Minibinder design against a Planctomycetia bis(5'-nucleosyl)-tetraphosphatase

The starting design is a 64-residue minibinder that lays two helices, joined by a loop, against the asymmetrical bis(5'-nucleosyl)-tetraphosphatase of Planctomycetia. All structures and binding effects here are computed predictions, and experiments might show something different.

Target sequence: MAALREKQPVSCGILLFRKHKGRKQFLLMEHARRWDLPKGHVDPGETELQCALREFEEETGIDRTEIKLRKKFLYEDSYPVKNWKGRGADVDKRLVIFLAKLKRGVSGKVVPTEHLGYRWVDWDPPHDIQEKTINPLLEQVARFIRQQRKKNKKAKK

Starting design: QPLTEAQAEELRAKYIRERPAYAAEQEAKGMYDPDDPESEFELDQEMKRLMRAYKRLLQERAQQ

Co-folded model of the target and the binder:
Amino acid sequence: MAALREKQPVSCGILLFRKHKGRKQFLLMEHARRWDLPKGHVDPGETELQCALREFEEETGIDRTEIKLRKKFLYEDSYPVKNWKGRGADVDKRLVIFLAKLKRGVSGKVVPTEHLGYRWVDWDPPHDIQEKTINPLLEQVARFIRQQRKKNKKAKK
Amino acid sequence: QPLTEAQAEELRAKYIRERPAYAAEQEAKGMYDPDDPESEFELDQEMKRLMRAYKRLLQERAQQ
Repeated sequence: MAALREKQPVSCGILLFRKHKGRKQFLLMEHARRWDLPKGHVDPGETELQCALREFEEETGIDRTEIKLRKKFLYEDSYPVKNWKGRGADVDKRLVIFLAKLKRGVSGKVVPTEHLGYRWVDWDPPHDIQEKTINPLLEQVARFIRQQRKKNKKAKK
Repeated sequence: QPLTEAQAEELRAKYIRERPAYAAEQEAKGMYDPDDPESEFELDQEMKRLMRAYKRLLQERAQQ
């Protein structure tokens, strides 16, 4: 039984921003009873970034060449999942979210493949949308943006 | 490769149509808890995997 150590499940996704009519907005995908980001499980042989990009393209129809990654940002979380896959054992699940923005001049049309819909939400922190993942993710993004603004102001001096 | 808009609409329609029965089946087996958002995510991940064959079929039909 020692040879059957279960791998930590990893899901990877992207929080996508755009600028629309002078407002910064981010993309959420709609399920029946929850909001989520485009994300999914890592396939064998994938890096976390490869997974995030693949899931993003599959779920939104937006090509990876239409977005620009914010490479200095990474959201990471690890949390226990009880009775994973009905096996009577808990696992620690890893979640990784990358930050990206839509490039200028691209349509950014969202064509969902498994979601009921989507919403472009105006960026106006603090947000209280969903305690699981979304609220803490957006809080970290807000902190990241404030830190980048401080660095940019100092560089201008 | 991204799907065309028509392919994506067909895939989405099949997903939405079939999800309730799949969810009920998984719940009866003890593999899905509709009150747990994590369980819902895992259900959708498994269903997406099952739908990969259909996605490929849609793309193949368009090439014929």

Helix 1 follows the target from Lys109 to Leu116, with binder Arg12 hydrogen bonding to the backbone of that stretch. On helix 2, Phe41 rests against the target's Ser11, Lys39 and Lys93, while Glu38 and Glu42 both pair with that same Lys93. Binder Glu40 and Asp44 meet target Arg34, and binder Lys48 reaches a cluster of target glutamates.

1. I16L is predicted to stabilize the complex. This helix 1 position lies against target Leu116 both before and after the mutation. Leucine may fit that hydrophobic neighbour better or favor the helix more than the β-branched isoleucine, but the contacts alone do not explain the gain. The variant becomes the parent.

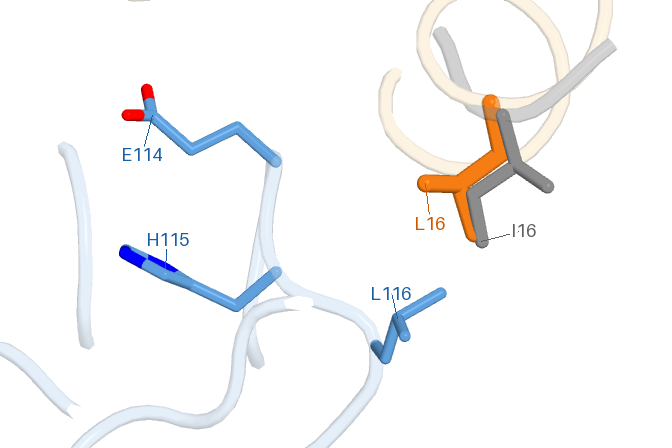
I16L beside target Glu114, His115 and Leu116, with the old side chain in gray, the new one in orange and target residues in blue. Dashes in these pictures mark polar contacts in a single prediction; some don't hold up in repeat predictions, and the text doesn't count them.

2. L11T+R12E is predicted to destabilize the complex severely. In the parent, Leu11 touches target Thr113, while Arg12 lies along target Pro112 and Thr113 and hydrogen bonds to the backbone of His115 and Leu116. The variant cannot be placed reliably. Glutamate cannot donate hydrogen bonds as arginine does, and threonine offers less hydrophobic surface, so either mutation could be responsible.

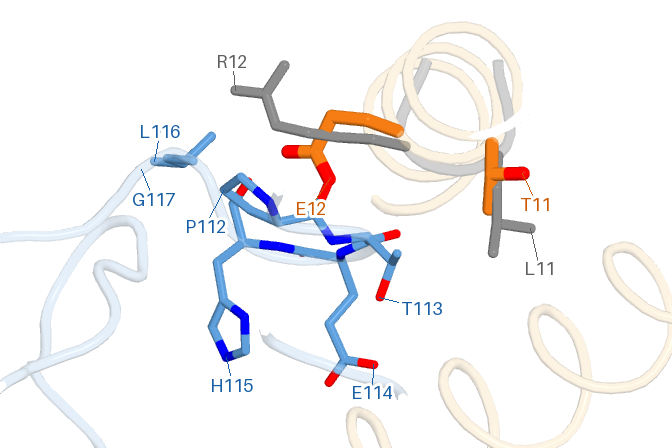
L11T+R12E laid onto the parent's pose, along target residues Pro112 to Gly117.

3. Y15L+E38I is expected to destabilize the complex greatly. It replaces the helix 1 ring that leans on target Glu114, along with the helix 2 carboxylate that bonds to target Tyr79 and Lys93. Isoleucine can make neither polar interaction, a plausible cost, though the new pose is uncertain and the two effects cannot be separated.

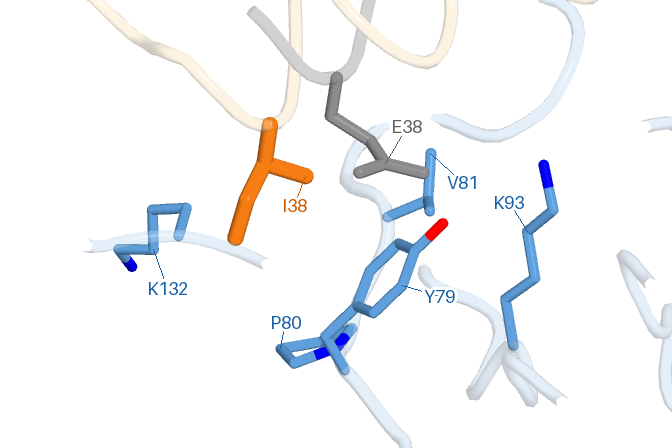
E38I with target Tyr79, Val81, Lys93 and Lys132.

4. With P37Y, the prediction is a strongly destabilized complex. Binder Pro37, near the start of helix 2, has no lasting contact with the target in this parent, and no dependable binding mode emerges for the variant. The contacts therefore offer no explanation.

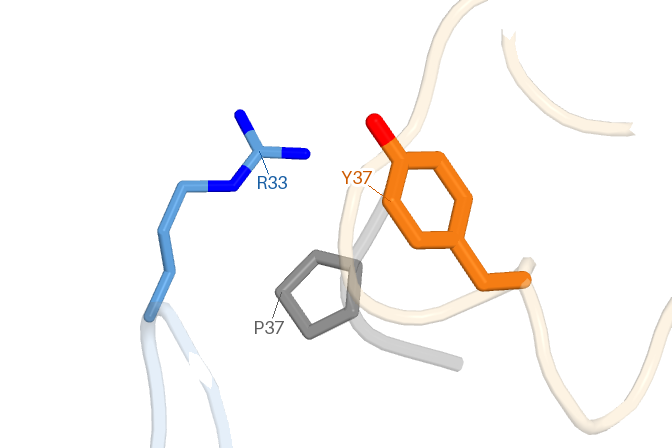
P37Y superimposed on the parent's pose, near target Arg33.

5. K48R is predicted to destabilize the complex sharply. In the parent, Lys48 on helix 2 forms salt bridges with the target's Glu55, Glu59 and Glu114. Arginine keeps the charge, yet the binder's placement becomes doubtful, suggesting that this acidic site suits lysine's compact ammonium group better than a broad guanidinium.

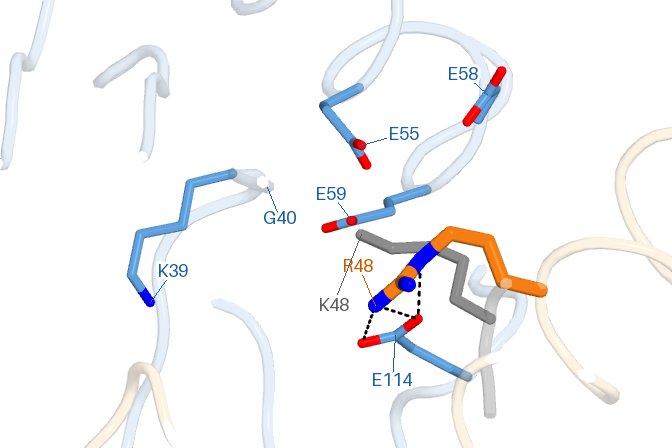
K48R among target Lys39, Glu55, Glu58, Glu59 and Glu114.

6. R12I+E42D greatly destabilizes the modelled complex. Isoleucine cannot reproduce the hydrogen bonds from binder Arg12 to the target backbone. The parent's Glu42 bonds to the target's His41 and Lys93 and touches its Trp84, partners that a shorter aspartate may struggle to reach. Without a trustworthy pose, both explanations remain tentative.

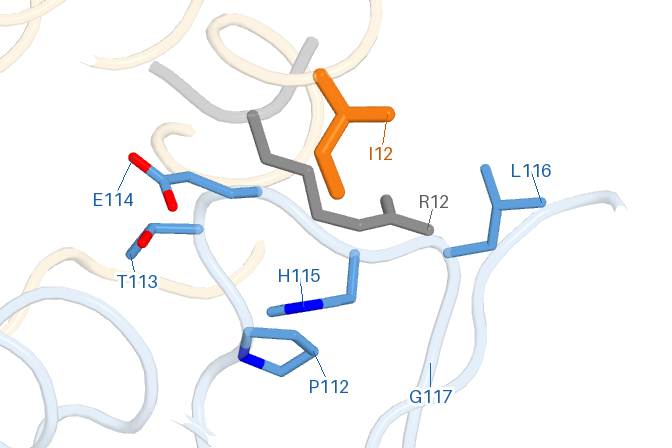
R12I beside target Pro112, Thr113, His115 and Leu116.

7. For F41H+Q45R, a large destabilization is predicted. The parent's Phe41 covers the target's Ser11, Lys39, Gly40 and His41, and binder Gln45, a turn along helix 2, hydrogen bonds to the backbone of target His41. How the variant sits is unclear, but a smaller polar ring or a longer charged side chain could each spoil the fit against these strand residues.

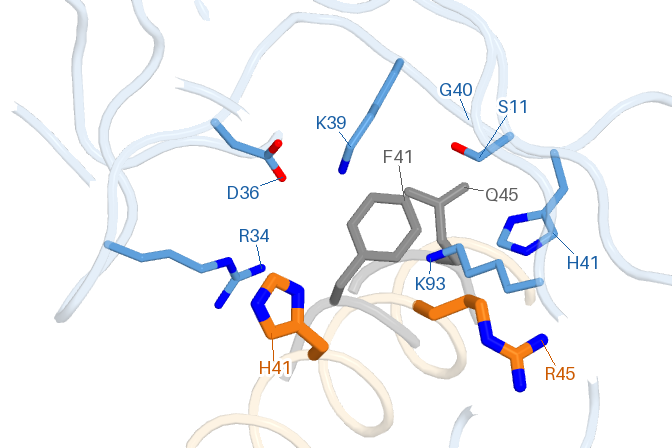
F41H+Q45R with target Ser11, Lys39, Gly40, His41 and Lys93.

8. Y32Q+K48G is computed to destabilize the complex heavily. The binder adopts a different pose, in which its Gly48 holds no consistent contact. In the binder's loop, Gln32 only grazes target Val81 and Lys82, while the original Tyr32 has no regular partner. Losing the Lys48 salt bridges seems the likelier cause, though the pair does not isolate it.

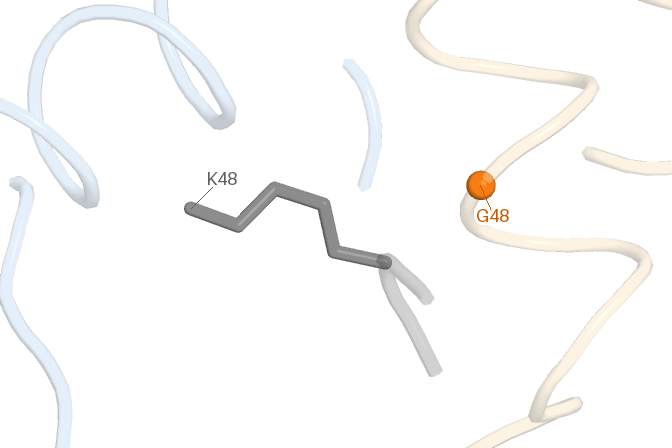
K48G with the parent laid onto the variant's pose, where no target residue is near enough to draw.

9. M31Y+E42T is predicted to destabilize the complex substantially. Binder loop position 31 shifts its contact from target Lys85 to Gly86. Thr42 still touches target Trp84 but lacks glutamate's hydrogen bond to target His41 and salt bridge to Lys93, and binder Glu40 loses its pairing with target Arg33. These missing polar links probably contribute.

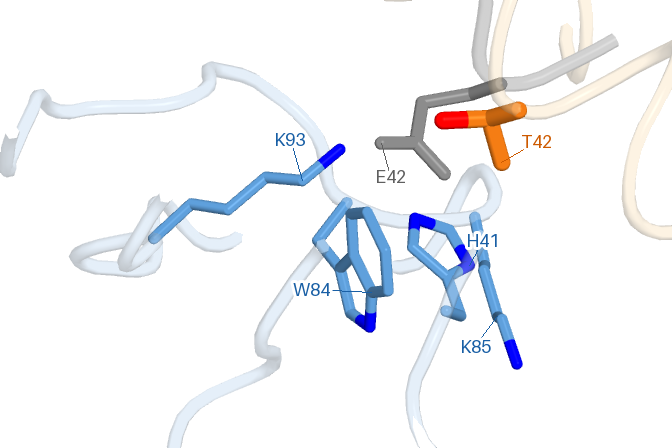
E42T with target His41, Trp84, Lys85 and Lys93.

10. E42N alone is predicted to destabilize the complex. Binder Asn42 rests against target Trp84 and Lys85 but gives up the bonds to target His41 and Lys93. Binder Glu40 also trades its salt bridge to target Arg33 for packing against Arg34. This single mutation suggests that position 42 depends on glutamate's charge, its reach, or both.

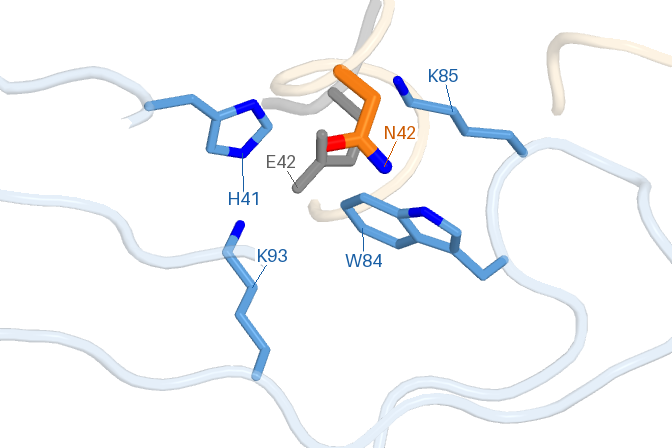
E42N with target His41, Trp84, Lys85 and Lys93.

11. M31L+E40Q is expected to stabilize the complex. Binder Leu31 only brushes target Lys85, which methionine contacts more fully, and binder Gln40 replaces a salt bridge to target Arg33 with a hydrogen bond to Arg34. A neutral amide apparently suffices beside this basic loop, although neither mutation can be credited alone. Both join I16L in the new parent.

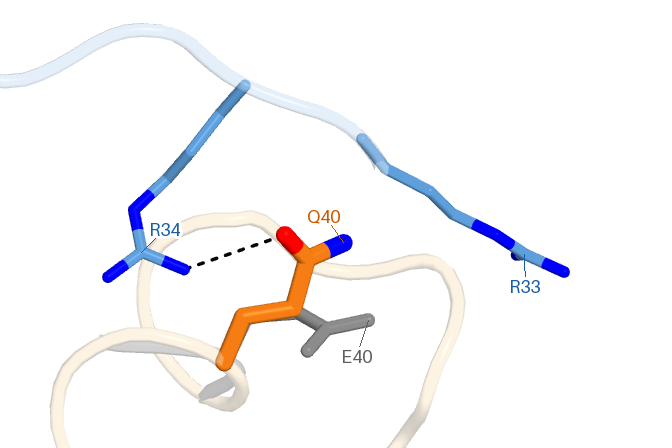
E40Q beside target Arg33 and Arg34.

12. E42A+D44R strongly destabilizes the predicted complex, and no convincing pose is found. Alanine removes the carboxylate that binder Glu42 offers to target His41 and Lys93. Arginine puts a positive charge where binder Asp44 pairs with target Arg34, probably turning attraction into repulsion.

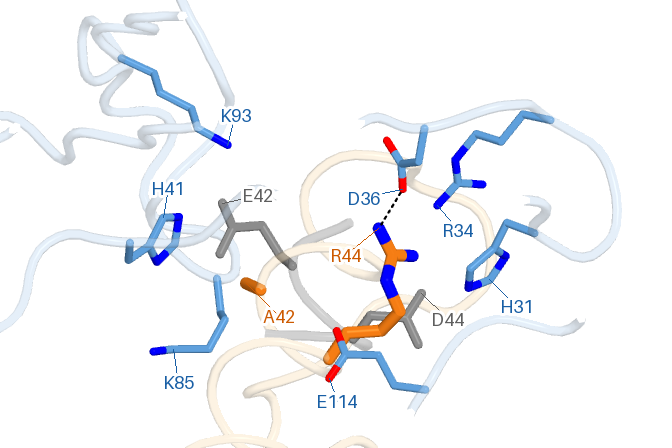
E42A+D44R with target His31, Arg34, His41 and Lys93.

13. E38D+F41H is predicted to destabilize the complex by a wide margin. Binder Asp38 still touches target Tyr79 and pairs with Lys132, but loses the Tyr79 hydrogen bond, the Val81 contact and the Lys93 salt bridge. The new histidine hydrogen bonds to target Ser11 and Lys39 while giving up phenylalanine's packing against target Gly40 and His41. Binder Pro37 also settles against target Lys132, but the added contacts apparently cannot make up for those lost.

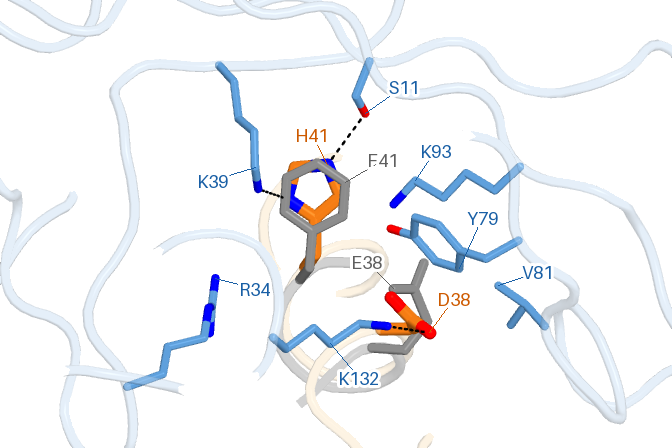
E38D+F41H with target Ser11, Lys39, Tyr79, Val81, Lys93 and Lys132.

14. E5F destabilizes the modelled complex. The parent's Glu5, early in helix 1, forms a salt bridge with target Lys109 and touches Val111. Phenylalanine lies against both but carries no charge, so the ion pair seems worth more here than a larger hydrophobic contact.

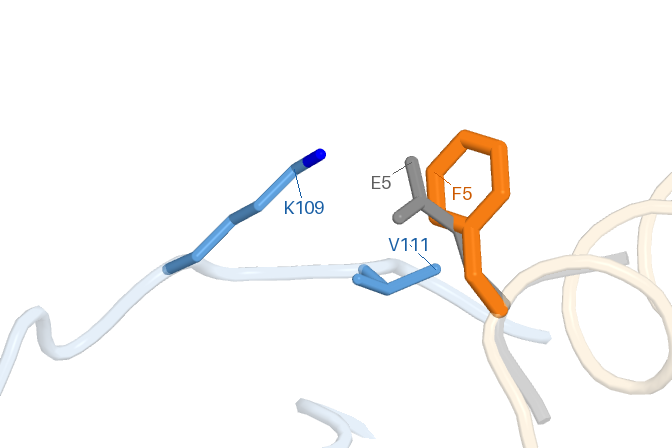
E5F beside target Lys109 and Val111.

15. Y15H+Q40W is computed to destabilize the complex severely, leaving the binder's position unresolved. Histidine offers a smaller ring than binder Tyr15 presents to target Glu114. Tryptophan puts a bulky group in place of the Gln40 amide that bonds to target Arg34. Lost packing, crowding or both could account for the result.

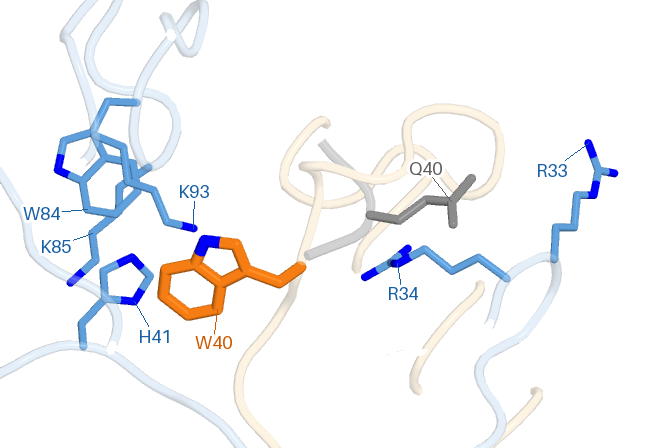
Q40W with target Arg33, Arg34, His41, Trp84, Lys85 and Lys93.

16. With F41S+E42Q, a major destabilization is predicted. Binder Ser41 merely skims target Arg34, Lys39 and Lys93, where phenylalanine makes broad contact with the strands. Binder Gln42 keeps its contact with target Trp84 but not the bonds to His41 and Lys93, hinting that length alone does not secure them. Binder Glu38 also loses packing against target Tyr79 and Lys93, so the whole patch appears to loosen.

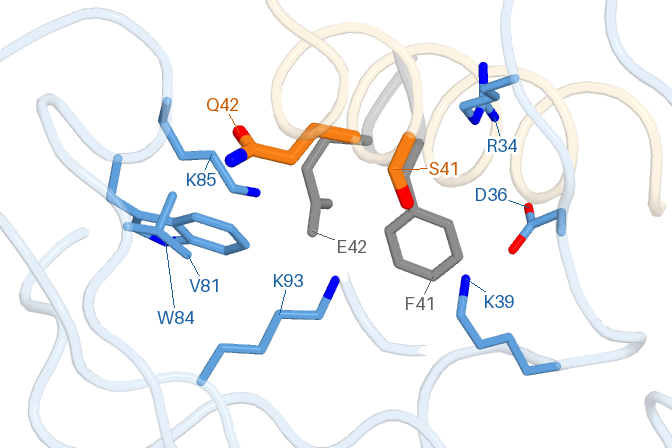
F41S+E42Q with target Arg34, Lys39, Trp84 and Lys93.

17. E27L+P37Y is predicted to stabilize the complex, and both mutations are kept. Position 27 on helix 1 has no persistent target contact with either side chain. Whereas binder Pro37 only grazes target Arg34 and Lys132, Tyr37 packs against both and against target Asp36, and hydrogen bonds to the target's Asp36, Lys39 and Thr133. Nearby, the bond from binder Gln40 to target Arg34 becomes a backbone hydrogen bond, and binder Glu38 loses its packing against target Lys93 and its salt bridge to Lys132. Tyrosine's new contacts are a plausible source of the gain, but P37Y alone is strongly destabilizing in the prediction for variant 4. Its benefit therefore seems to depend on E27L, on the inherited M31L+E40Q, or on both.

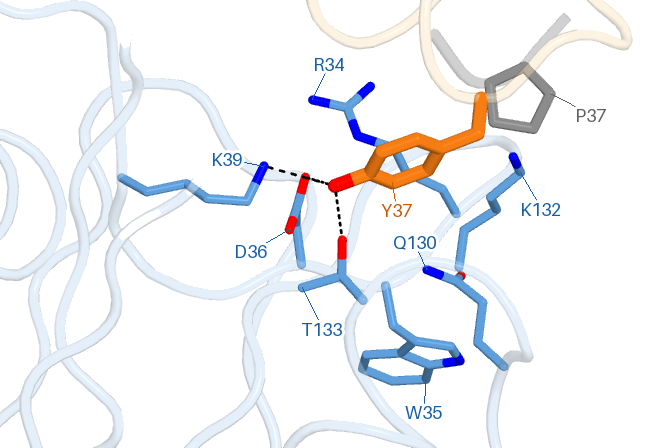
P37Y among target Arg34, Asp36, Lys39, Lys132 and Thr133.

The best design overall is variant 17, which carries I16L+E27L+M31L+P37Y+E40Q and is predicted to form a far more stable complex than the starting design, with a confidently modelled interface.

Final design: QPLTEAQAEELRAKYLRERPAYAAEQLAKGLYDPDDYESQFELDQEMKRLMRAYKRLLQERAQQ

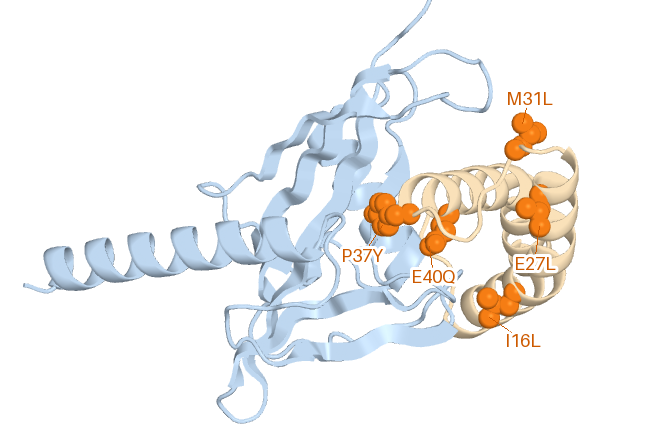
The whole final complex, with the target in pale blue, the binder in pale orange and side chains that differ from the start as orange spheres.

For this target, the predictions favor a helix 2 that surrounds an aromatic contact with well-placed polar groups. Phe41 covers the target's Ser11 and Lys39 to His41, with Gln45 bonding to the target backbone alongside. Glutamates at binder positions 38 and 42 share target Lys93 and hydrogen bond to its Tyr79 and His41, respectively. Binder Asp44 pairs with target Arg34, and Lys48 with target Glu55 and Glu59. Single mutations support Glu42 and Lys48 directly, while the evidence for the others comes from pairs. Tyrosine at 37 extends the interface to target Asp36 and Thr133, but is favored here only alongside binder Leu27, Leu31 and Gln40.

On helix 1, the predictions favor an acid at position 5 for target Lys109 and leucine at 16 for target Leu116. Less directly, they support keeping binder Leu11 and Tyr15 for packing and Arg12 for hydrogen bonds to the target backbone. They argue against shortening or neutralizing the binder's glutamates at 38 and 42, putting a smaller polar residue at 41, reversing the charge at 12 or 44, and replacing Lys48, even with arginine.